# Substitutions in a nanobody designed against Vitis GEP4

The target was the mitochondrial phosphatidylglycerophosphatase GEP4 from Vitis.

Target sequence: MWWADLKAALGQRFNFEGIICSAVVLAKDRHLALPHVAVPDIRYIDWAELHRRGFKGVVFDKDNTLTKPYSLTLWEPIGSSLQQCKSVFGHDIGVFSNSAGLYEYDPDGSKARVLEGAIGIEVIRHRVKKPAGTAEEIEKHFGCASSLLIMVGDRPFTDIVFGNRNGFLTILTEPLSLAEEPFLVKQVRKLEAFVVNRCYKRGLKPTNHSLLPDAQECVKNPPPL

Starting nanobody sequence: QVQLVETGGGLVQPGGSLRLSCTASGFTFSKYWMNWVRQAPGKGLEWLSRISRAGIFMKYADSVKGRFTISRDNAKNTLYLQMNSLQPDDTAVYFCARLTFDPDIDRVILDSWGQGTQVTVSS

Predicted complex (target, then binder):
Amino acid sequence: MWWADLKAALGQRFNFEGIICSAVVLAKDRHLALPHVAVPDIRYIDWAELHRRGFKGVVFDKDNTLTKPYSLTLWEPIGSSLQQCKSVFGHDIGVFSNSAGLYEYDPDGSKARVLEGAIGIEVIRHRVKKPAGTAEEIEKHFGCASSLLIMVGDRPFTDIVFGNRNGFLTILTEPLSLAEEPFLVKQVRKLEAFVVNRCYKRGLKPTNHSLLPDAQECVKNPPPL
Amino acid sequence: QVQLVETGGGLVQPGGSLRLSCTASGFTFSKYWMNWVRQAPGKGLEWLSRISRAGIFMKYADSVKGRFTISRDNAKNTLYLQMNSLQPDDTAVYFCARLTFDPDIDRVILDSWGQGTQVTVSS
């Protein structure tokens, strides 16, 4: 039923329940919305360095991180970076999405299976909507603690809060496209940016990650000059 | 067209300080990571520092760590380098440069550079 697909897309983009939950959580620990590092997109990430530091796997959000909104195909320009990620981490790469693989919006797993076929990465099946819940399903999938895992996504209030609450290294990306996003989703992005910027101006910092105390080390350098 | 213009260079005594500015135009400054690079007389280019889009994440070369501070003001489209405890071997032309991804070589690169500003540290 296309209504279920629309509900999932709107719920993912308009996650008002997640925003309220984030606001309540962030009233106590605002630094949870602060990523360890921010990059324009995943092409800027040095996957080999992350693996050398002891990370065992990578968890991606889907929309505006790997695909444009509403797309089931990989955003083509990041293809080489994703291939490098696969060559470094092997099968220890997964998608953790508030739509595909989430029981509420994908009860038969059909969205997850289509996405897995299209991008060649396993979609983690789970029952909790980011930023809420624990990393239990993710840790089962990878067979290791979430402190050995990397969370990559474009949403501070969902991906970054979830990752930081659960001990991931968190990498924030910019959205791939804002053109297809509803007006209200764009306003939520402005609120996220405002809250994060206010945190930085107050001197708040993300928690240190023990495997990568200087998170800037995972960002690719230009060739030697 | 992309333009980067460095200012604030000059002559300073050892131990002194200077603040360099780089004014950007022709692109959305706040969407790019920015860098400082220098070239001493008769030497190659030396990367010094970079700063993220929002000005929150910075990285420094070991040669300047603790003495130089990179910052940016996105409202003014301006990048800064505060240089303290200057020594004669800091004498160089200082450039600001924009970092981008080059899909043709699958690498991050410094694709746009300013003309540079001369810093001379002399007793």
């Amino acid at each position: 039923m296309w209504w279920a697909d629309l509900k999932a897309a709107l719920g993912q983009r308009f996650n008002f329940e997640g925003i309220i939950c984030s606001a309540v959580v962030l009233a106590k620990d605002r630094h949870l919305a602060l990523p360890h590092v921010a990059v324009p997109d995943i092409r800027y990430i040095d996957w080999a360095e992350l693996h050398r530091r002891g990370f065992k796997g990578v968890v991606f959000d889907k929309d505006n991180t790997l695909t444009k909104p509403y797309s089931l195909t990989l955003w083509e320009p990041i293809g080489s970076s994703l291939q490098q990620c696969k060559s470094v981490f092997g099968h220890d790469i997964g998608v953790f999405s508030n739509s595909a693989g989430l029981y509420e919006y994908d009860p038969d797993g059909s969205k997850a299976r289509v996405l897995e076929g299209a991008i060649g990465i396993e979609v983690i099946r789970h029952r909790v909507k980011k930023p809420a819940g624990t990393a239990e399903e993710i840790e089962k999938h990878f067979g290791c603690a979430s402190s050995l895992l990397i969370m990559v996504g474009d949403r501070p209030f969902t991906d970054i809060v979830f990752g930081n609450r659960n001990g991931f290294l968190t990498i924030l990306t910019e959205p791939l496209s804002l053109a297809e996003e509803p007006f209200l989703v764009k306003q939520v992005r402005k609120l996220e940016a405002f809250v994060v910027n206010r945190c930085y101006k107050r001197g708040l910092k993300p928690t240190n990650h023990s495997l990568l105390p200087d998170a800037q080390e995972c960002v690719k350098n230009p060739p030697p000059l | 067209q992309v333009q980067l213009v460095e200012t604030g260079g000059g002559l300073v005594q050892p131990g002194g300080s200077l603040r360099l500015s780089c004014t950007a135009s022709g692109f959305t400054f706040s969407k790019y990571w920015m860098n400082w690079v220098r070239q001493a007389p008769g030497k190659g280019l030396e990367w010094l520092s970079r700063i993220s889009r929002a000005g929150i994440f910075m990285k420094y070369a070991d040669s300047v760590k603790g003495r130089f501070t990179i910052s940016r003001d996105n409202a003014k489209n301006t990048l800064y380098l505060q240089m303290n405890s200057l020594q004669p071997d800091d004498t160089a032309v200082y450039f600001c440069a924009r970092l981008t991804f080059d899909p043709d070589i699958d690498r991050v690169i410094l694709d746009s550079w300013g003309q540079g500003t001369q810093v001379t540290v002399s007793s």

All structures and outcomes below were predicted rather than measured, and real binding may differ.

(1) The first candidate carried K31E in CDR1 (numbering is sequential along each chain), and the modelled interaction was essentially unchanged. Neither lysine nor glutamate made a persistent contact with the target, which probably explains why reversing the charge mattered so little. The starting design remained the baseline.

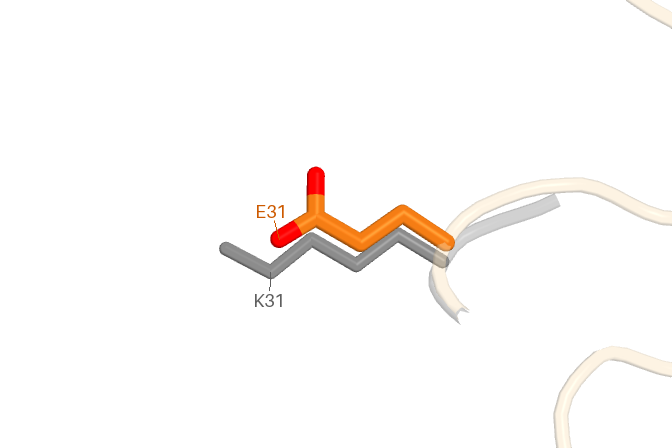
K31E is shown with the old side chain in gray and the new one in orange; target residues, blue in these close-ups, are too distant to appear here. Throughout, dashed lines are the polar contacts of just the one model drawn; only those that persist from model to model count as bonds in the text.

(2) The CDR3 substitution V108Y produced a large predicted loss and was not kept. Valine had rested against target Y44, K220, N221 and P222, whereas the tyrosine variant could not be placed reliably on the target. The space among these residues may be too small for an aromatic ring.

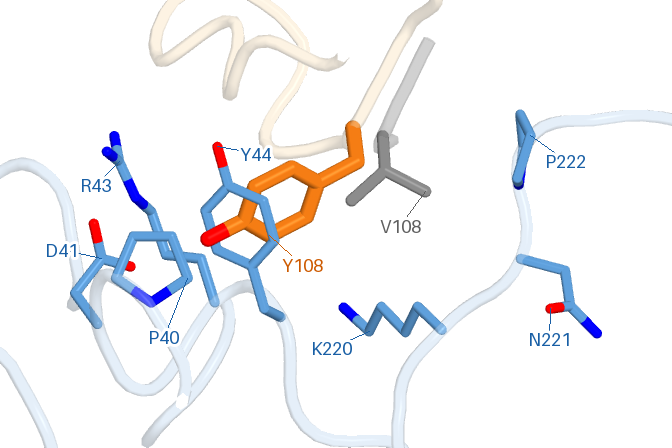
V108Y is overlaid on the baseline pose, among target residues including Y44, K220, N221 and P222.

(3) D106Q, also in CDR3, was computed to be strongly unfavorable. The aspartate had formed a hydrogen bond with S80 on a target helix, and with glutamine the binding arrangement became uncertain. The substitution both removed a negative charge and lengthened the side chain, so either change could have been responsible. The baseline kept D106.

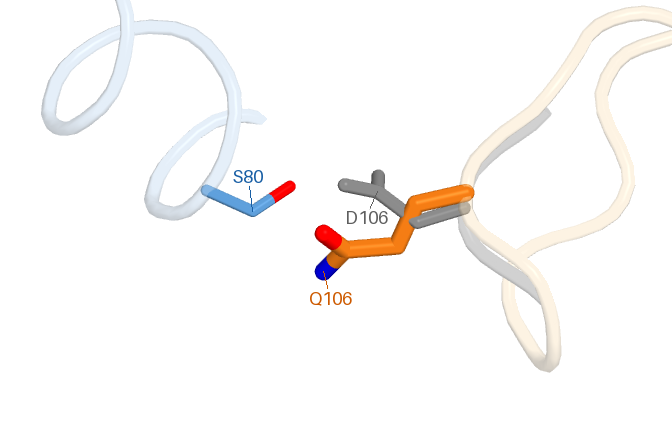
D106Q is superimposed on the baseline pose beside target S80.

(4) With F57T in CDR2, the modelled interaction got weaker, and the candidate was set aside. The phenylalanine ring had lain across target P35, H36, V37 and A38 and reached Q216. No dependable complex emerged for threonine, whose small, partly polar side chain presumably could not cover the same surface.

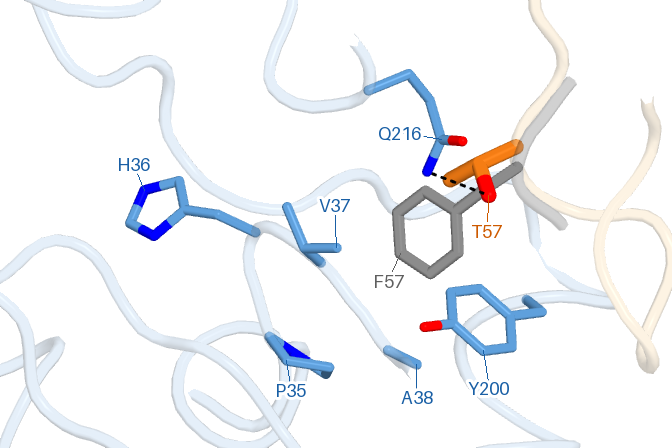
F57T appears with target P35, H36, V37, A38, Y200 and Q216.

(5) R50F in CDR2 gave a predicted loss. Arginine had hydrogen-bonded to target N221 and to the backbone of target Q216, while also touching V219. A phenyl ring offers bulk but no hydrogen-bond donors, a plausible reason why the variant's position on the target was poorly defined. Arginine was retained.

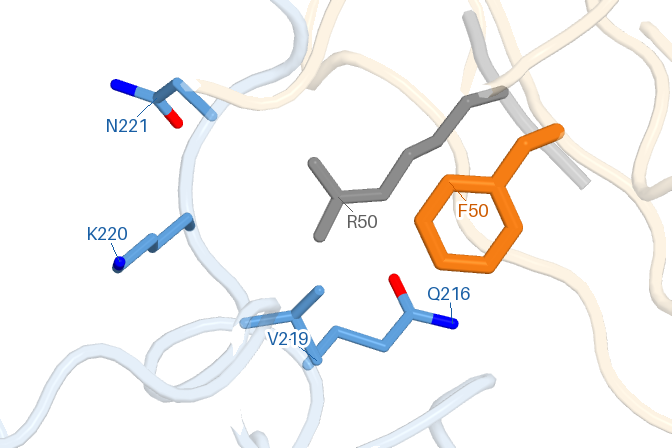
R50F is drawn with target Q216, V219, K220 and N221.

(6) The modelled interaction became much weaker with W33N in CDR1, and the baseline stood. Tryptophan had spread over target strand residues A38 and V39, together with P40, Q216 and V219. The asparagine variant had no well-defined binding mode, suggesting that a short amide could not replace the broad indole on this largely nonpolar patch.

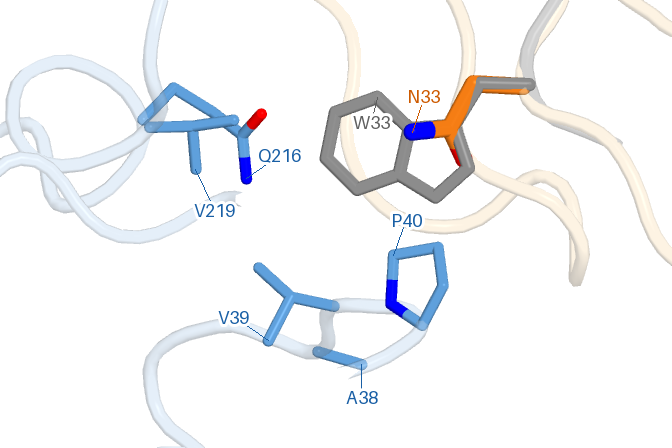
W33N is laid onto the baseline pose with target A38, V39, P40, Q216 and V219.

(7) D106S in CDR3 brought a large predicted loss and was discarded. Serine could in principle hydrogen-bond to target S80, as aspartate had, yet no reliable complex was obtained. Since a longer and a shorter neutral polar residue had both fared badly, the charge or particular shape of aspartate probably mattered more than hydrogen bonding alone.

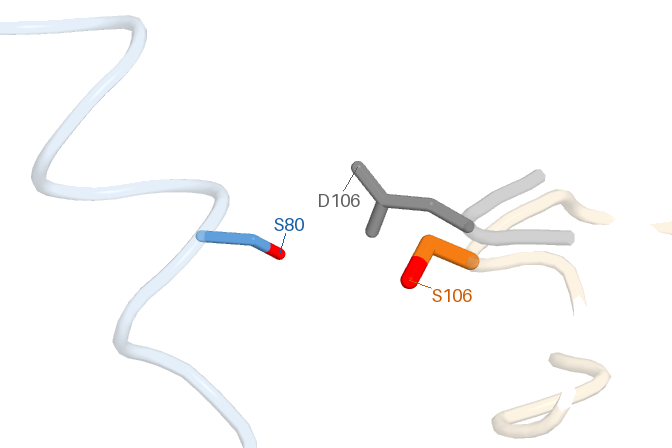
D106S is overlaid on the baseline pose next to target S80.

(8) I56P in CDR2 was computed to be roughly neutral. Proline touched Y200 on a target helix just as isoleucine had, so this contact apparently tolerated a different nonpolar shape and a more constrained backbone. The baseline kept isoleucine.

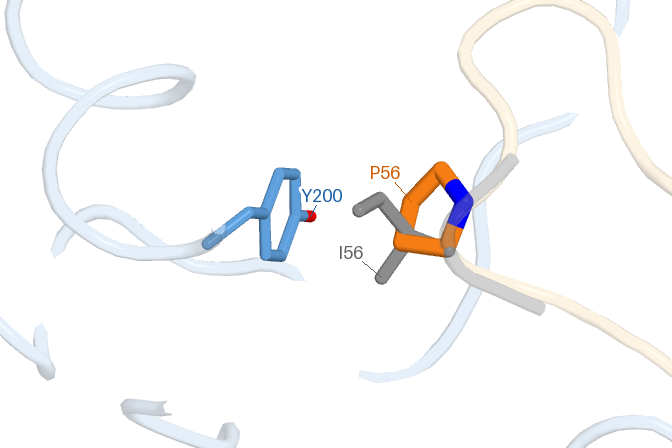
I56P is shown beside target Y200.

(9) P103E in CDR3 brought a large predicted gain and became the new baseline. Proline had made no lasting target contact, whereas glutamate formed a salt bridge with target R43 and leaned against P77. Pairing an acidic side chain with that arginine was the likely source of the gain, although replacing proline may also have freed the loop.

The interface shifted elsewhere as well. Binder W33 left target V219 and came against target E174, forming a hydrogen bond with it, and binder I56 reached target A193. Binder R50 lost its bond to the backbone of target Q216, and binder F57 moved off target H36.

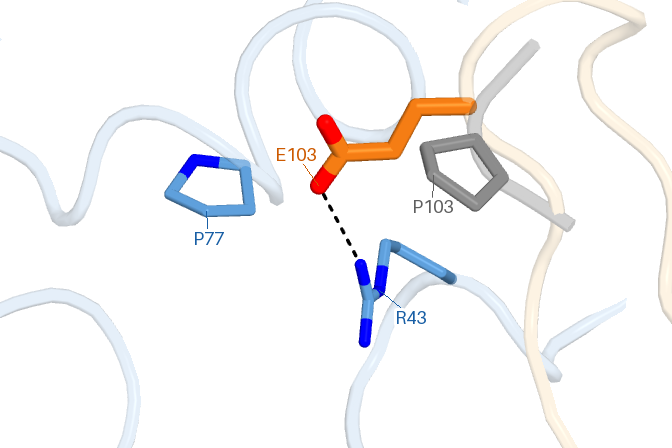
P103E appears with target R43 and P77.

(10) On the baseline carrying P103E, the CDR1 substitution W33F was computed to be highly unfavorable and was not adopted. Tryptophan had covered target A38, V39, P40 and E174 and hydrogen-bonded to the last of these, while the phenylalanine variant could not be positioned with any certainty. Taken with W33N, this suggested that neither a smaller ring nor a small hydrogen-bond donor was enough. The indole supplies a broad surface and an NH group together.

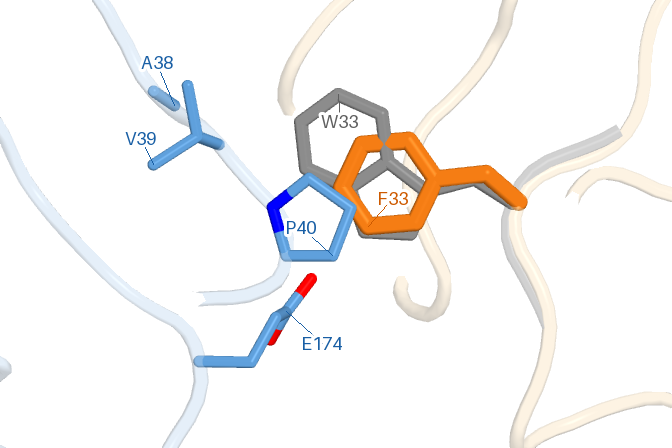
W33F is superimposed on the baseline pose with target A38, V39, P40 and E174.

(11) L110Q in CDR3 made the modelled interaction much weaker, so leucine stayed. It had sat against P222 in the target's C-terminal loop, and glutamine left the complex unresolved. A proline ring is a natural partner for an aliphatic side chain, and a polar amide would probably give up contact with water there for little in return.

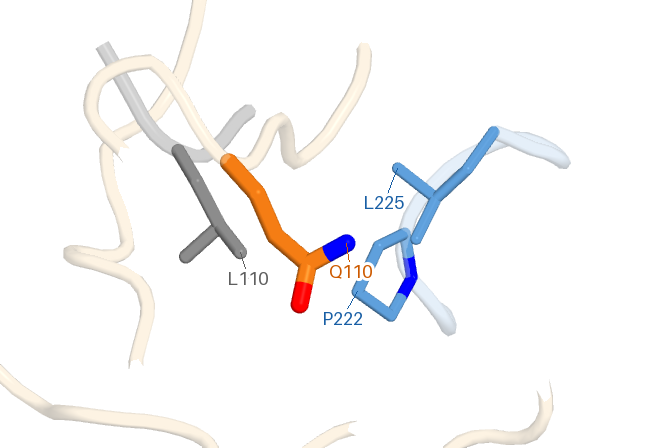
L110Q is drawn with target P222 and L225.

(12) K59L in CDR2 made the modelled interaction stronger, and it joined P103E in the baseline. Lysine and leucine both touched target Q216, so the changes in contact lay nearby. The backbone of binder Y60 gained a hydrogen bond to target Q216, while binder D62 approached target D214, a potentially repulsive pairing. Removing a flexible, positively charged side chain may have let this segment settle against the target, but the contacts did not establish a cause.

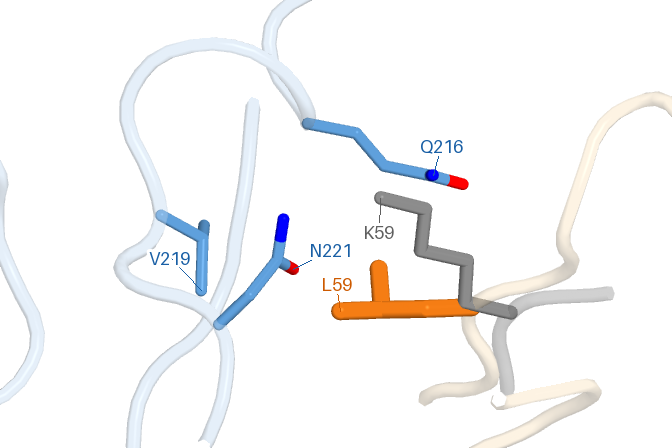
K59L is shown with target Q216, V219 and N221.

(13) Neither a gain nor a loss was predicted for F101Q in CDR3, and it was not carried forward. Phenylalanine had lain against target R43 and Y44, with a backbone hydrogen bond to Y44; glutamine made only a backbone hydrogen bond to R43. Binder E103 lost its salt bridge to target R43 and its contact with P77, and binder D106 lost its bond to target S80. In exchange, binder framework residue W47 met target N221 and P222, and binder L99 met target P40. The even outcome may therefore have reflected compensation across the interface.

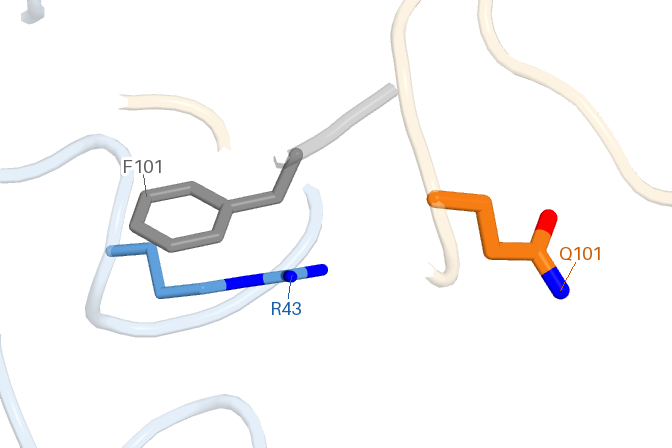
F101Q is shown near target R43, with the earlier binder laid onto the candidate's pose.

(14) A large predicted loss followed from F57A in CDR2, leaving the baseline as it was. By this stage the ring occupied a hydrophobic patch formed by target P35, A38, L172, V196 and Y200. Alanine, like threonine before it, yielded no trustworthy placement. Both results pointed to a need for substantial nonpolar bulk, although they did not show that it had to be aromatic.

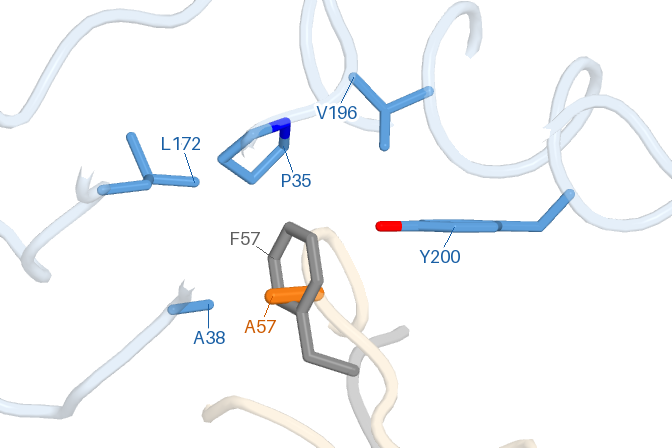
F57A appears among target P35, A38, L172, V196 and Y200.

(15) V108P in CDR3 was computed to be favorable and entered the baseline. Proline preserved valine's contacts with target Y44, N221 and P222 and added K220. Binder D106 exchanged its hydrogen bond to target S80 for a salt bridge with target K220, and binder R107 and R53 gained hydrogen bonds to the target backbone at N221 and P175, respectively. The bond from binder Y60 to target Q216 disappeared, as did the close approach of binder D62 to target D214. Unlike tyrosine, proline is compact, and its restricted backbone may have held CDR3 in a shape suited to the target's C-terminal loop.

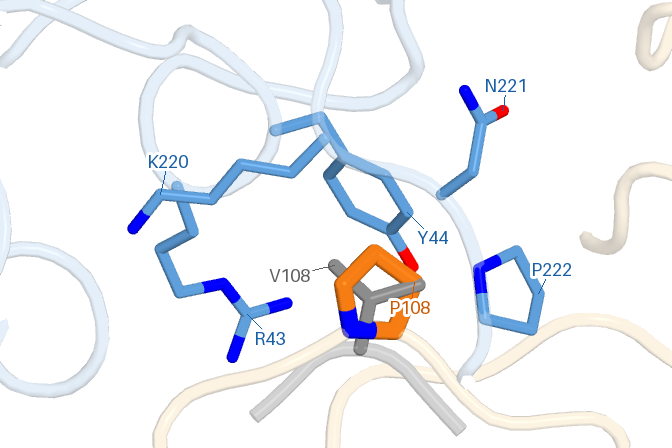
V108P is drawn with target R43, Y44, K220, N221 and P222.

(16) L59H in CDR2 left the modelled interaction about as strong as before, and the baseline kept leucine. Histidine touched target Q216 as leucine had. Binder D106 returned from target K220 to S80, binder R107 lost its bond to the backbone of target N221, and binder framework residue L45 gained contact with target P224. Because histidine is mostly uncharged at neutral pH, the result was consistent with the earlier gain having come from removing lysine more than from any special fit of leucine.

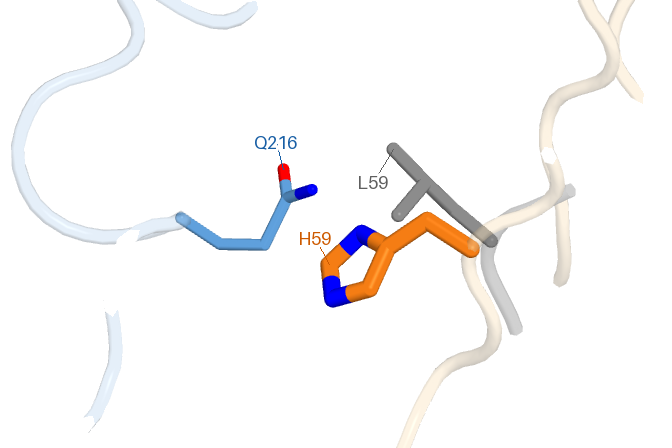
L59H is shown beside target Q216.

The best design overall was K59L/P103E/V108P, which showed a large predicted gain over the starting nanobody and had a confidently modelled interface.

Final sequence: QVQLVETGGGLVQPGGSLRLSCTASGFTFSKYWMNWVRQAPGKGLEWLSRISRAGIFMLYADSVKGRFTISRDNAKNTLYLQMNSLQPDDTAVYFCARLTFDEDIDRPILDSWGQGTQVTVSS

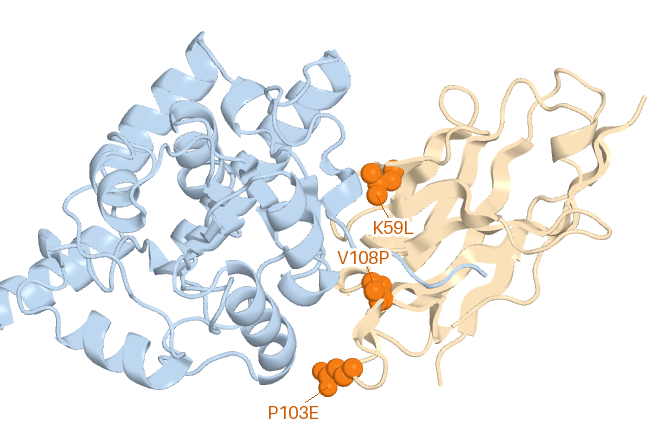
The whole final complex is shown with the target in pale blue, the binder in pale orange and the side chains of K59L/P103E/V108P as orange spheres.

Against this target, the predictions favored large nonpolar side chains in CDR1 and CDR2. Binder W33 covered target A38, V39 and P40 while hydrogen-bonding to E174, and binder F57 filled the patch bounded by target P35, A38, L172, V196 and Y200. Nearby, arginine was preferred to phenylalanine at binder position 50, where it bonded to target N221. Leucine and histidine served about equally at binder position 59, beside target Q216.

In CDR3, the predictions favored acidic residues at positions 103 and 106. In the final model, binder E103 paired with target R43, and binder D106 paired with target K220 and hydrogen-bonded to Q84, although its partners varied between candidates. Against target Y44 and the C-terminal loop, binder position 108 called for a compact residue, with proline the best of those tried, and binder position 110 for a nonpolar one such as leucine next to target P222.

The changes to avoid, by these predictions, were shrinking binder W33 or F57, removing the hydrogen-bond donors of R50, neutralizing D106, placing a bulky ring at position 108 and making L110 polar. Binder positions 31, 56 and 101 each tolerated the one substitution tried, without a predicted benefit.